# Designing a minibinder for an SCP2 domain-containing protein

The target is an SCP2 domain-containing protein from unclassified Bacillota.

Target sequence: MNKIVLIGSDDHHDLLALLGKLQDNLRTKWEINKLDSNVIEITYFEDSSINLKYLIINIDLHAKFDLSAFEGYKVITVGFNKKASVTVSSVEDEEIVFCIQREIDLSSQKVEPQEFVIKGNFFLRGDILNGIFAFTTMLISKEYSKFEFA

Starting binder: SLGLSPEERRRALAEARRIGRALARNPALLGQFEPNASTPASRAFAERIRGMPIEELDIEVHVTQAGRIFLEVRVVGESRSYLLFLRDGEFRPQ

Predicted starting complex, target first:
Amino acid sequence: MNKIVLIGSDDHHDLLALLGKLQDNLRTKWEINKLDSNVIEITYFEDSSINLKYLIINIDLHAKFDLSAFEGYKVITVGFNKKASVTVSSVEDEEIVFCIQREIDLSSQKVEPQEFVIKGNFFLRGDILNGIFAFTTMLISKEYSKFEFA
Amino acid sequence: SLGLSPEERRRALAEARRIGRALARNPALLGQFEPNASTPASRAFAERIRGMPIEELDIEVHVTQAGRIFLEVRVVGESRSYLLFLRDGEFRPQ
Repeated sequence: MNKIVLIGSDDHHDLLALLGKLQDNLRTKWEINKLDSNVIEITYFEDSSINLKYLIINIDLHAKFDLSAFEGYKVITVGFNKKASVTVSSVEDEEIVFCIQREIDLSSQKVEPQEFVIKGNFFLRGDILNGIFAFTTMLISKEYSKFEFA
Repeated sequence: SLGLSPEERRRALAEARRIGRALARNPALLGQFEPNASTPASRAFAERIRGMPIEELDIEVHVTQAGRIFLEVRVVGESRSYLLFLRDGEFRPQ
């Protein structure tokens, strides 16, 4: 059972709704739990030989959290900041460009600095920060085949 | 519980409105902003817009939960917007 914890969304309701819509198109079944007003937890099944734990945190708010509870988690930072591992560089009517600003070590592979051009209205015209959270969740859970160009 | 107190958020929103008005009067102040992500395309966009008159730009000013101010900037007639970040963290209307 793998786990992804999301901390620092601007709008938890919008993020939960976005994750729910995204989940309808996944091969992997997420279980999405609101742990409190500021913390979302996603658990999903994978072969039981590996129990991977990830923390996705808004880099602009990380100093406000006691992260000792997440010791041993692989941390991925997001937000509107040069120091964030994942951000957005540009948007257009049916396209959003996510930017990996530094290497991310996902146990099975490394994600190099690059841009992901994502088409469709799924991430558009909502809260862009929540889009970054959702995209990063898909990246971690290896649903990135959804990012192939149509 | 996260981000800004109600008072801090009110001040940030007031500052965002002030920035929007200042940019409308003097688009040269866009020089205080830089691309949110440093990619060739975003850097080229930032250079492209430096000399443009305000009526050729659509600018939205946003405040994050942490109180940071950024711009969503688009050239009128185009569909792509770029995110520009306040370089110093303090806007100078002069």

Every structure and binding effect here is a computational judgment of a predicted interface, not a measurement.

## The loops at binder positions 65 and 37

Binder Gln65 sits in a loop against the target's Asp10 and Leu61. Should Q65N bind worse than the starting design?

Result: No, it is predicted to bind better, and it becomes the parent on which further replacements are made. Asn65 still touches Asp10 and adds hydrogen bonds to the target's Asn58 and Gly8 backbone, while binder Ala66 picks up Leu61. The shorter side chain probably places its amide better among these polar groups.

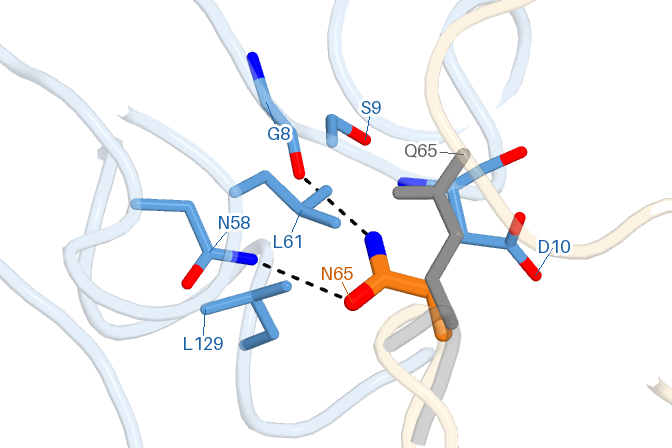
Q65N near target Gly8, Asp10, Asn58 and Leu61, with the old side chain gray, the new one orange and target residues blue. These views use one predicted model apiece and draw its polar contacts as dashes; a bond that most other predictions lack is treated as absent in the text.

In another loop, binder Ala37 rests on the target's Ser89 and Cys99. Would A37Q be a gain or a loss?

Result: Neither, by prediction, so Ala37 stays. Gln37 leaves both partners and only grazes target Gln101. Binder Asn36 loses its contacts with target Phe80 and Thr87, while a few contacts form along the binder's strands, so the changes may cancel.

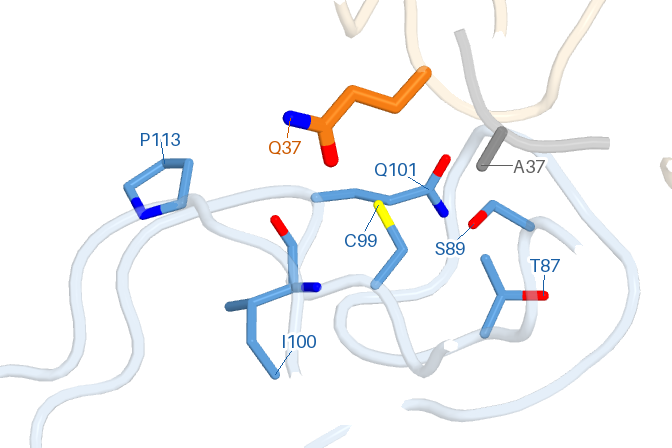
A37Q with target Ser89, Cys99 and Gln101.

The parent's Asn65 touches target Asp10 and hydrogen-bonds to Gly8 and Asn58. Does N65P send binding up, down or leave it flat?

Result: Down, in the model. Pro65 lies against the target's Asp10 and Leu129, but both hydrogen bonds disappear. Proline cannot donate a hydrogen bond and it restricts the backbone, either of which could suit this polar site poorly.

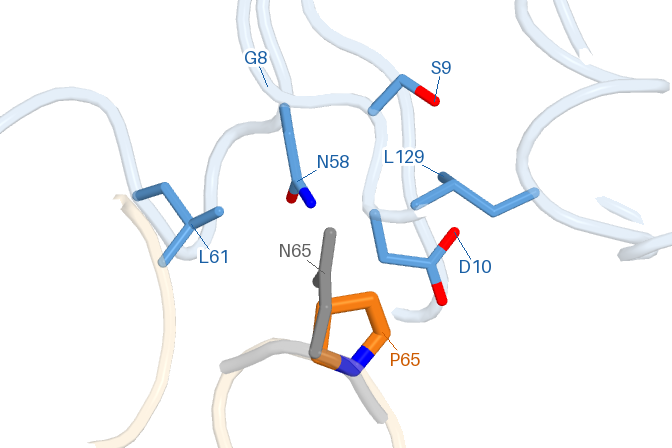
N65P with target Gly8, Asp10, Asn58 and Leu129.

## The binder's fourth strand and the loop leading into it

Binder Arg80, just before the fourth strand, hydrogen-bonds to target Ser90 and forms salt bridges with Glu92 and Glu95. How does R80I compare with the parent?

Result: It is predicted to underperform by a wide margin. The model finds no reliable placement for the binder. Isoleucine offers two glutamates neither charge nor hydrogen bonds, which likely removes an anchor.

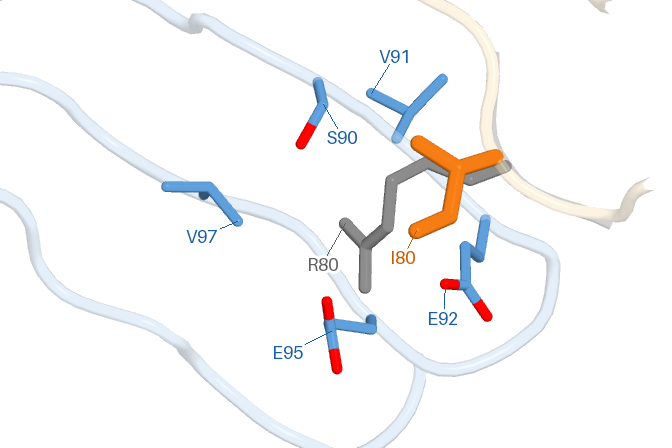
R80I with target Ser90, Glu92 and Glu95.

On the strand itself, binder Tyr82 lies against target Ser90. After Y82M, does the binder hold the target more or less tightly?

Result: Much less tightly, the prediction suggests. No dependable docked arrangement emerges. One contact with a serine hardly explains so large an effect. The ring may support the strand, whose neighboring Ser81 and Leu83 pair with the target's backbone at Val91 and Ser89 in the starting design.

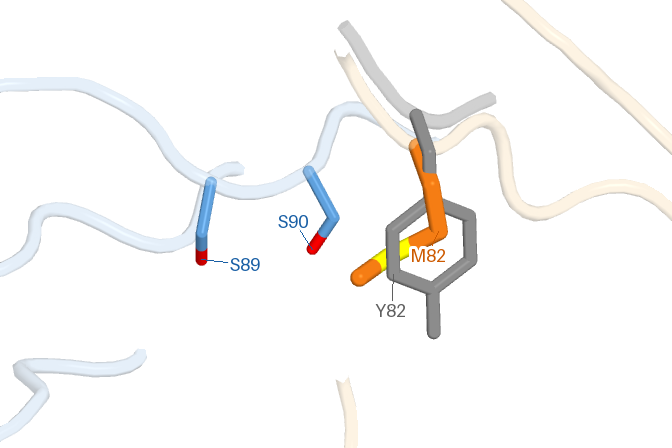
Y82M with target Ser89 and Ser90.

What is the outcome of Y82Q, which puts an amide in place of that same ring beside target Ser90?

Result: A large predicted reduction. Again the binder's position is uncertain. Flexible side chains, both polar and nonpolar, fall short here, hinting that tyrosine's broad, rigid shape matters.

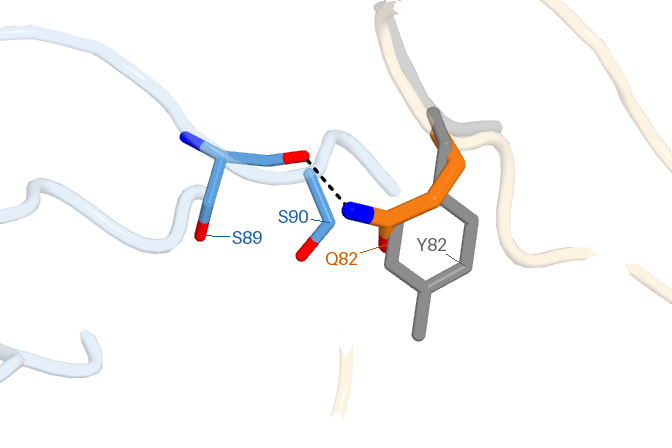
Y82Q with target Ser89 and Ser90.

## Around the target's Phe80 and its charged residues

Binder Thr64, on the second strand, makes only light contact with target Phe80. Should T64F bind worse than the parent?

Result: Yes, it is expected to bind worse. Phe64 does make fuller contact with Phe80, so the contacts alone do not account for the loss. A large ring may fit awkwardly where a small, strand-favoring threonine sits comfortably.

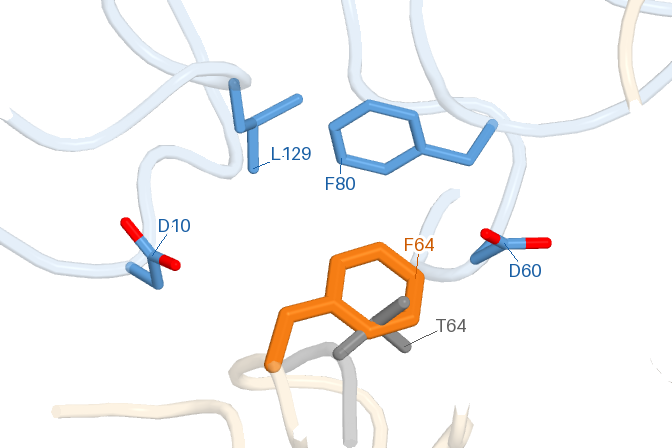
T64F with target Asp10, Asp60, Phe80 and Leu129.

Back at binder Arg80, with its links to target Ser90, Glu92 and Glu95, would R80N be a gain or a loss?

Result: A large loss in predicted binding. Asn80 touches Glu92, and binder Ser81 gains a hydrogen bond to the target's Val91 backbone, but both salt bridges and the bond to Ser90 vanish. Polarity without reach or charge appears insufficient.

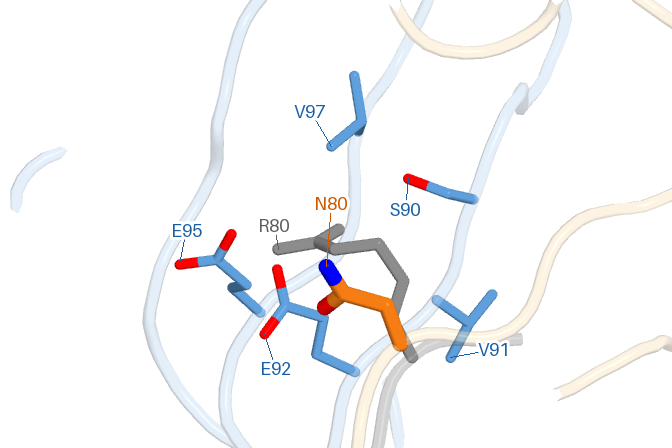
R80N with target Ser90, Val91, Glu92 and Glu95.

R80Y offers those same target glutamates an aromatic ring and a hydroxyl in place of arginine. Up, down or flat?

Result: Sharply down, as computed. The model cannot settle on a complex. Tyrosine is long and can hydrogen-bond, but it is neutral, which points again to charge.

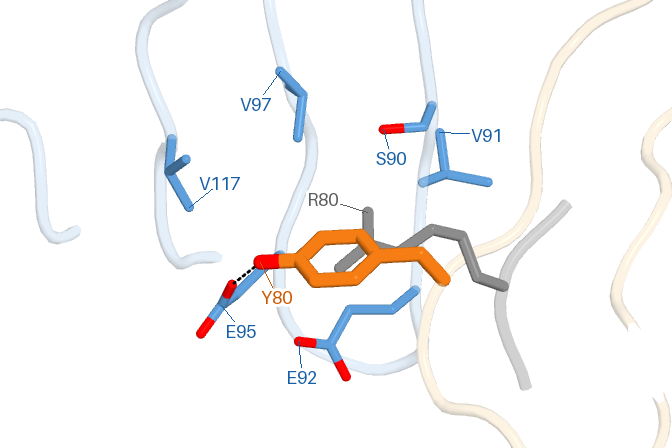
R80Y with target Ser90, Glu92, Glu95 and Val97.

Binder Glu34, on the first strand, forms a salt bridge with target Lys82. How does E34M measure up against the parent?

Result: It is predicted to underperform. Met34 makes no lasting contact with the target, and a few contacts gained along other binder strands do not compensate. Methionine has similar length but no charge, so the missing salt bridge is the likely cause.

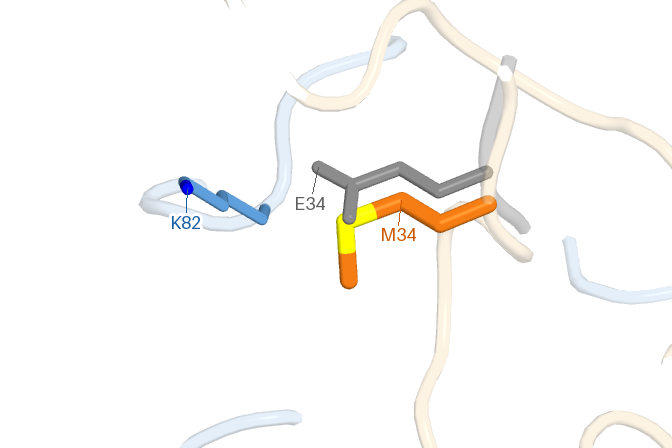
E34M with target Lys82.

R80H puts an imidazole where the binder's arginine meets target Ser90, Glu92 and Glu95. Is the grip tighter or looser?

Result: Far looser, according to the prediction. No trustworthy binding arrangement appears. Histidine is shorter and mostly uncharged at neutral pH, so it probably cannot engage both glutamates.

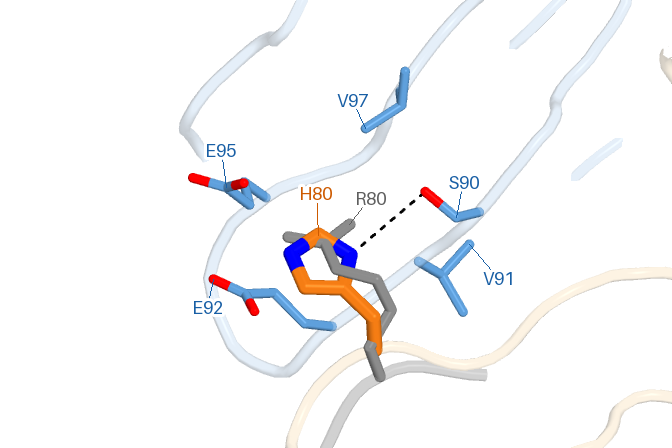
R80H with target Ser90, Glu92 and Glu95.

What comes of T64K, which lengthens and charges the binder side chain that brushes target Phe80?

Result: A reduction in modelled binding. Lys64 contacts Phe80 and forms salt bridges with the target's Asp10 and Asp127, which makes the loss hard to explain from contacts. Both larger residues at this position add interactions yet fare worse, suggesting that a compact side chain fits best.

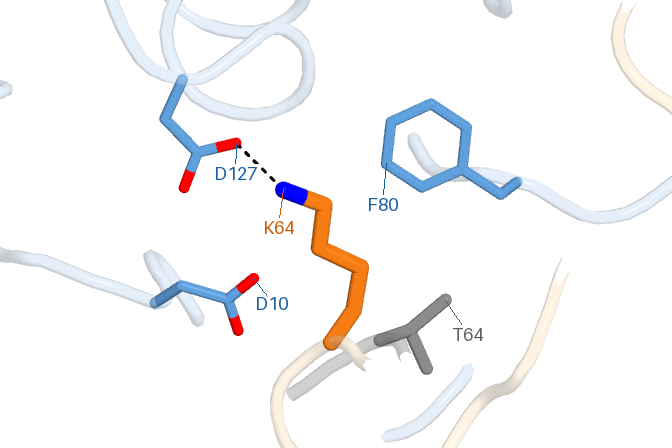
T64K with target Asp10, Phe80 and Asp127.

## Binder loops and the fourth strand

Binder Ser38, in the loop beside Ala37, has no consistent contact with the target. Should S38D bind worse than the parent?

Result: No, it is predicted to bind better, and the new parent carries Q65N/S38D. Asp38 only skims target Gln101, too little to explain the gain. It may steady the loop that holds binder Asn36 and Ala37.

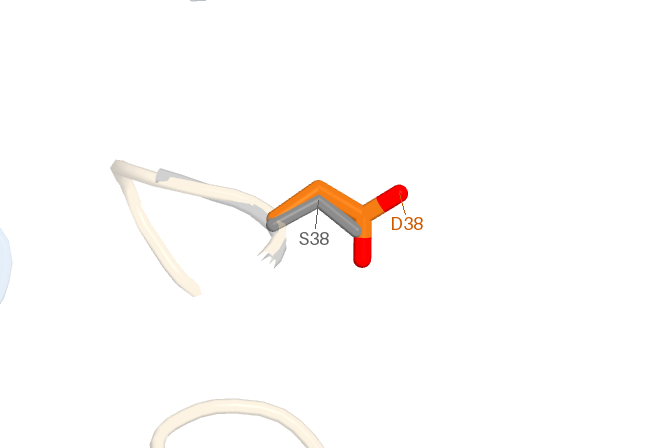
Close-up of S38D, with no target residue near enough to be drawn.

Binder Phe85, on the fourth strand, leans on target Phe80. Would F85L be a gain or a loss?

Result: A predicted gain, and the parent becomes Q65N/S38D/F85L. Leu85 touches both Phe80 and Asn81, and binder Arg68 adds packing against target Asp60 and Phe80. The smaller hydrophobic side chain may let this patch fit more closely. Elsewhere, binder Asn65 trades its bonds to target Gly8 and Asn58 for one to the Asp10 backbone, and binder Glu72 loses a salt bridge with target Arg125.

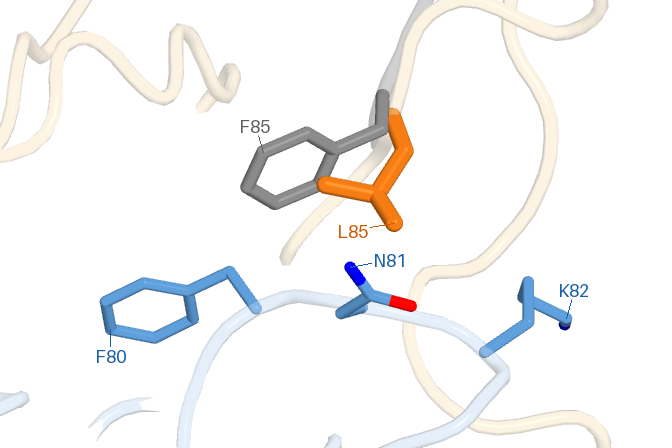
F85L with target Phe80, Asn81 and Lys82.

Binder Asn65 now hydrogen-bonds to target Asp10 through both its backbone and its side chain. With N65R, is binding up, down or flat?

Result: Flat, in the model, so Asn65 stays. Arg65 keeps the backbone hydrogen bond and the packing against Asp10, but forms no salt bridge. The side-chain bond is lost, as is the contact between binder Leu2 and target Leu61. In this parent the backbone bond may matter most, and arginine, unlike proline, preserves an ordinary backbone.

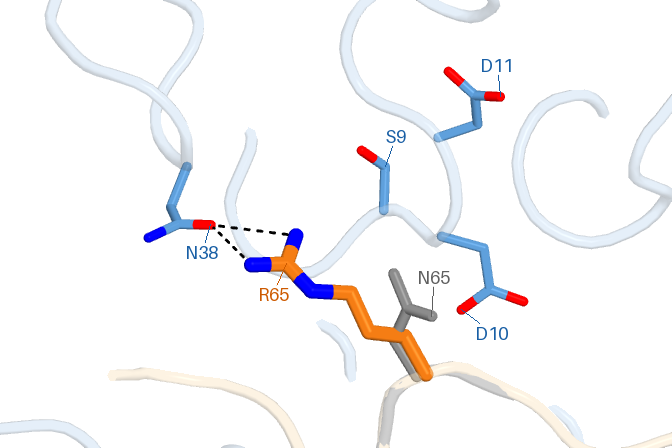
N65R with target Ser9, Asp10, Asp11 and Asn38.

## What this target wants from a binder

The best design is Q65N/S38D/F85L, predicted to bind far better than the starting design.

Final binder: SLGLSPEERRRALAEARRIGRALARNPALLGQFEPNADTPASRAFAERIRGMPIEELDIEVHVTNAGRIFLEVRVVGESRSYLLLLRDGEFRPQ

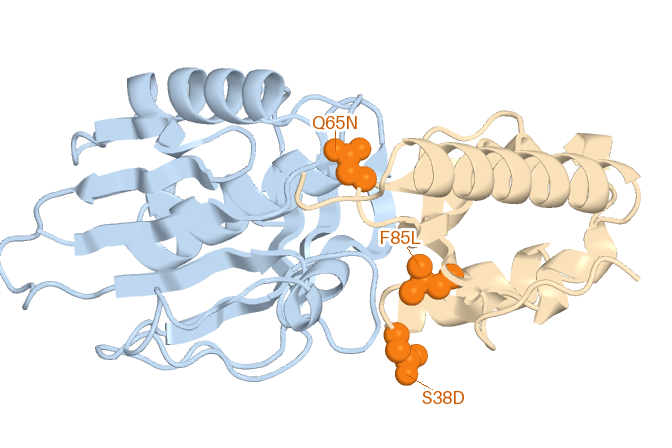
The final complex, with the target pale blue, the binder pale orange and the side chains that differ from the start as orange spheres.

The predictions most strongly favor keeping binder Arg80 and Tyr82. Position 80 appears to need a long, positive side chain facing target Glu92 and Glu95, while position 82 prefers its tyrosine ring against Ser90. Beside them, binder Ser81 and Leu83 pair with the target's strand, and Asn36 and Arg68 add further hydrogen bonds, though none of these four is tested by replacement.

Around target Phe80, the predictions favor modest size: leucine at binder position 85 and threonine at 64. They also favor glutamate at 34, near target Lys82, and aspartate at 38, for reasons that remain unclear. Asparagine suits position 65, with arginine about equal, and glutamine at 37 offers no advantage over alanine.

The changes to avoid, by these predictions, are neutral residues at 80, flexible substitutes for Tyr82, bulky or long side chains at 64, proline at 65 and removal of the charge at 34.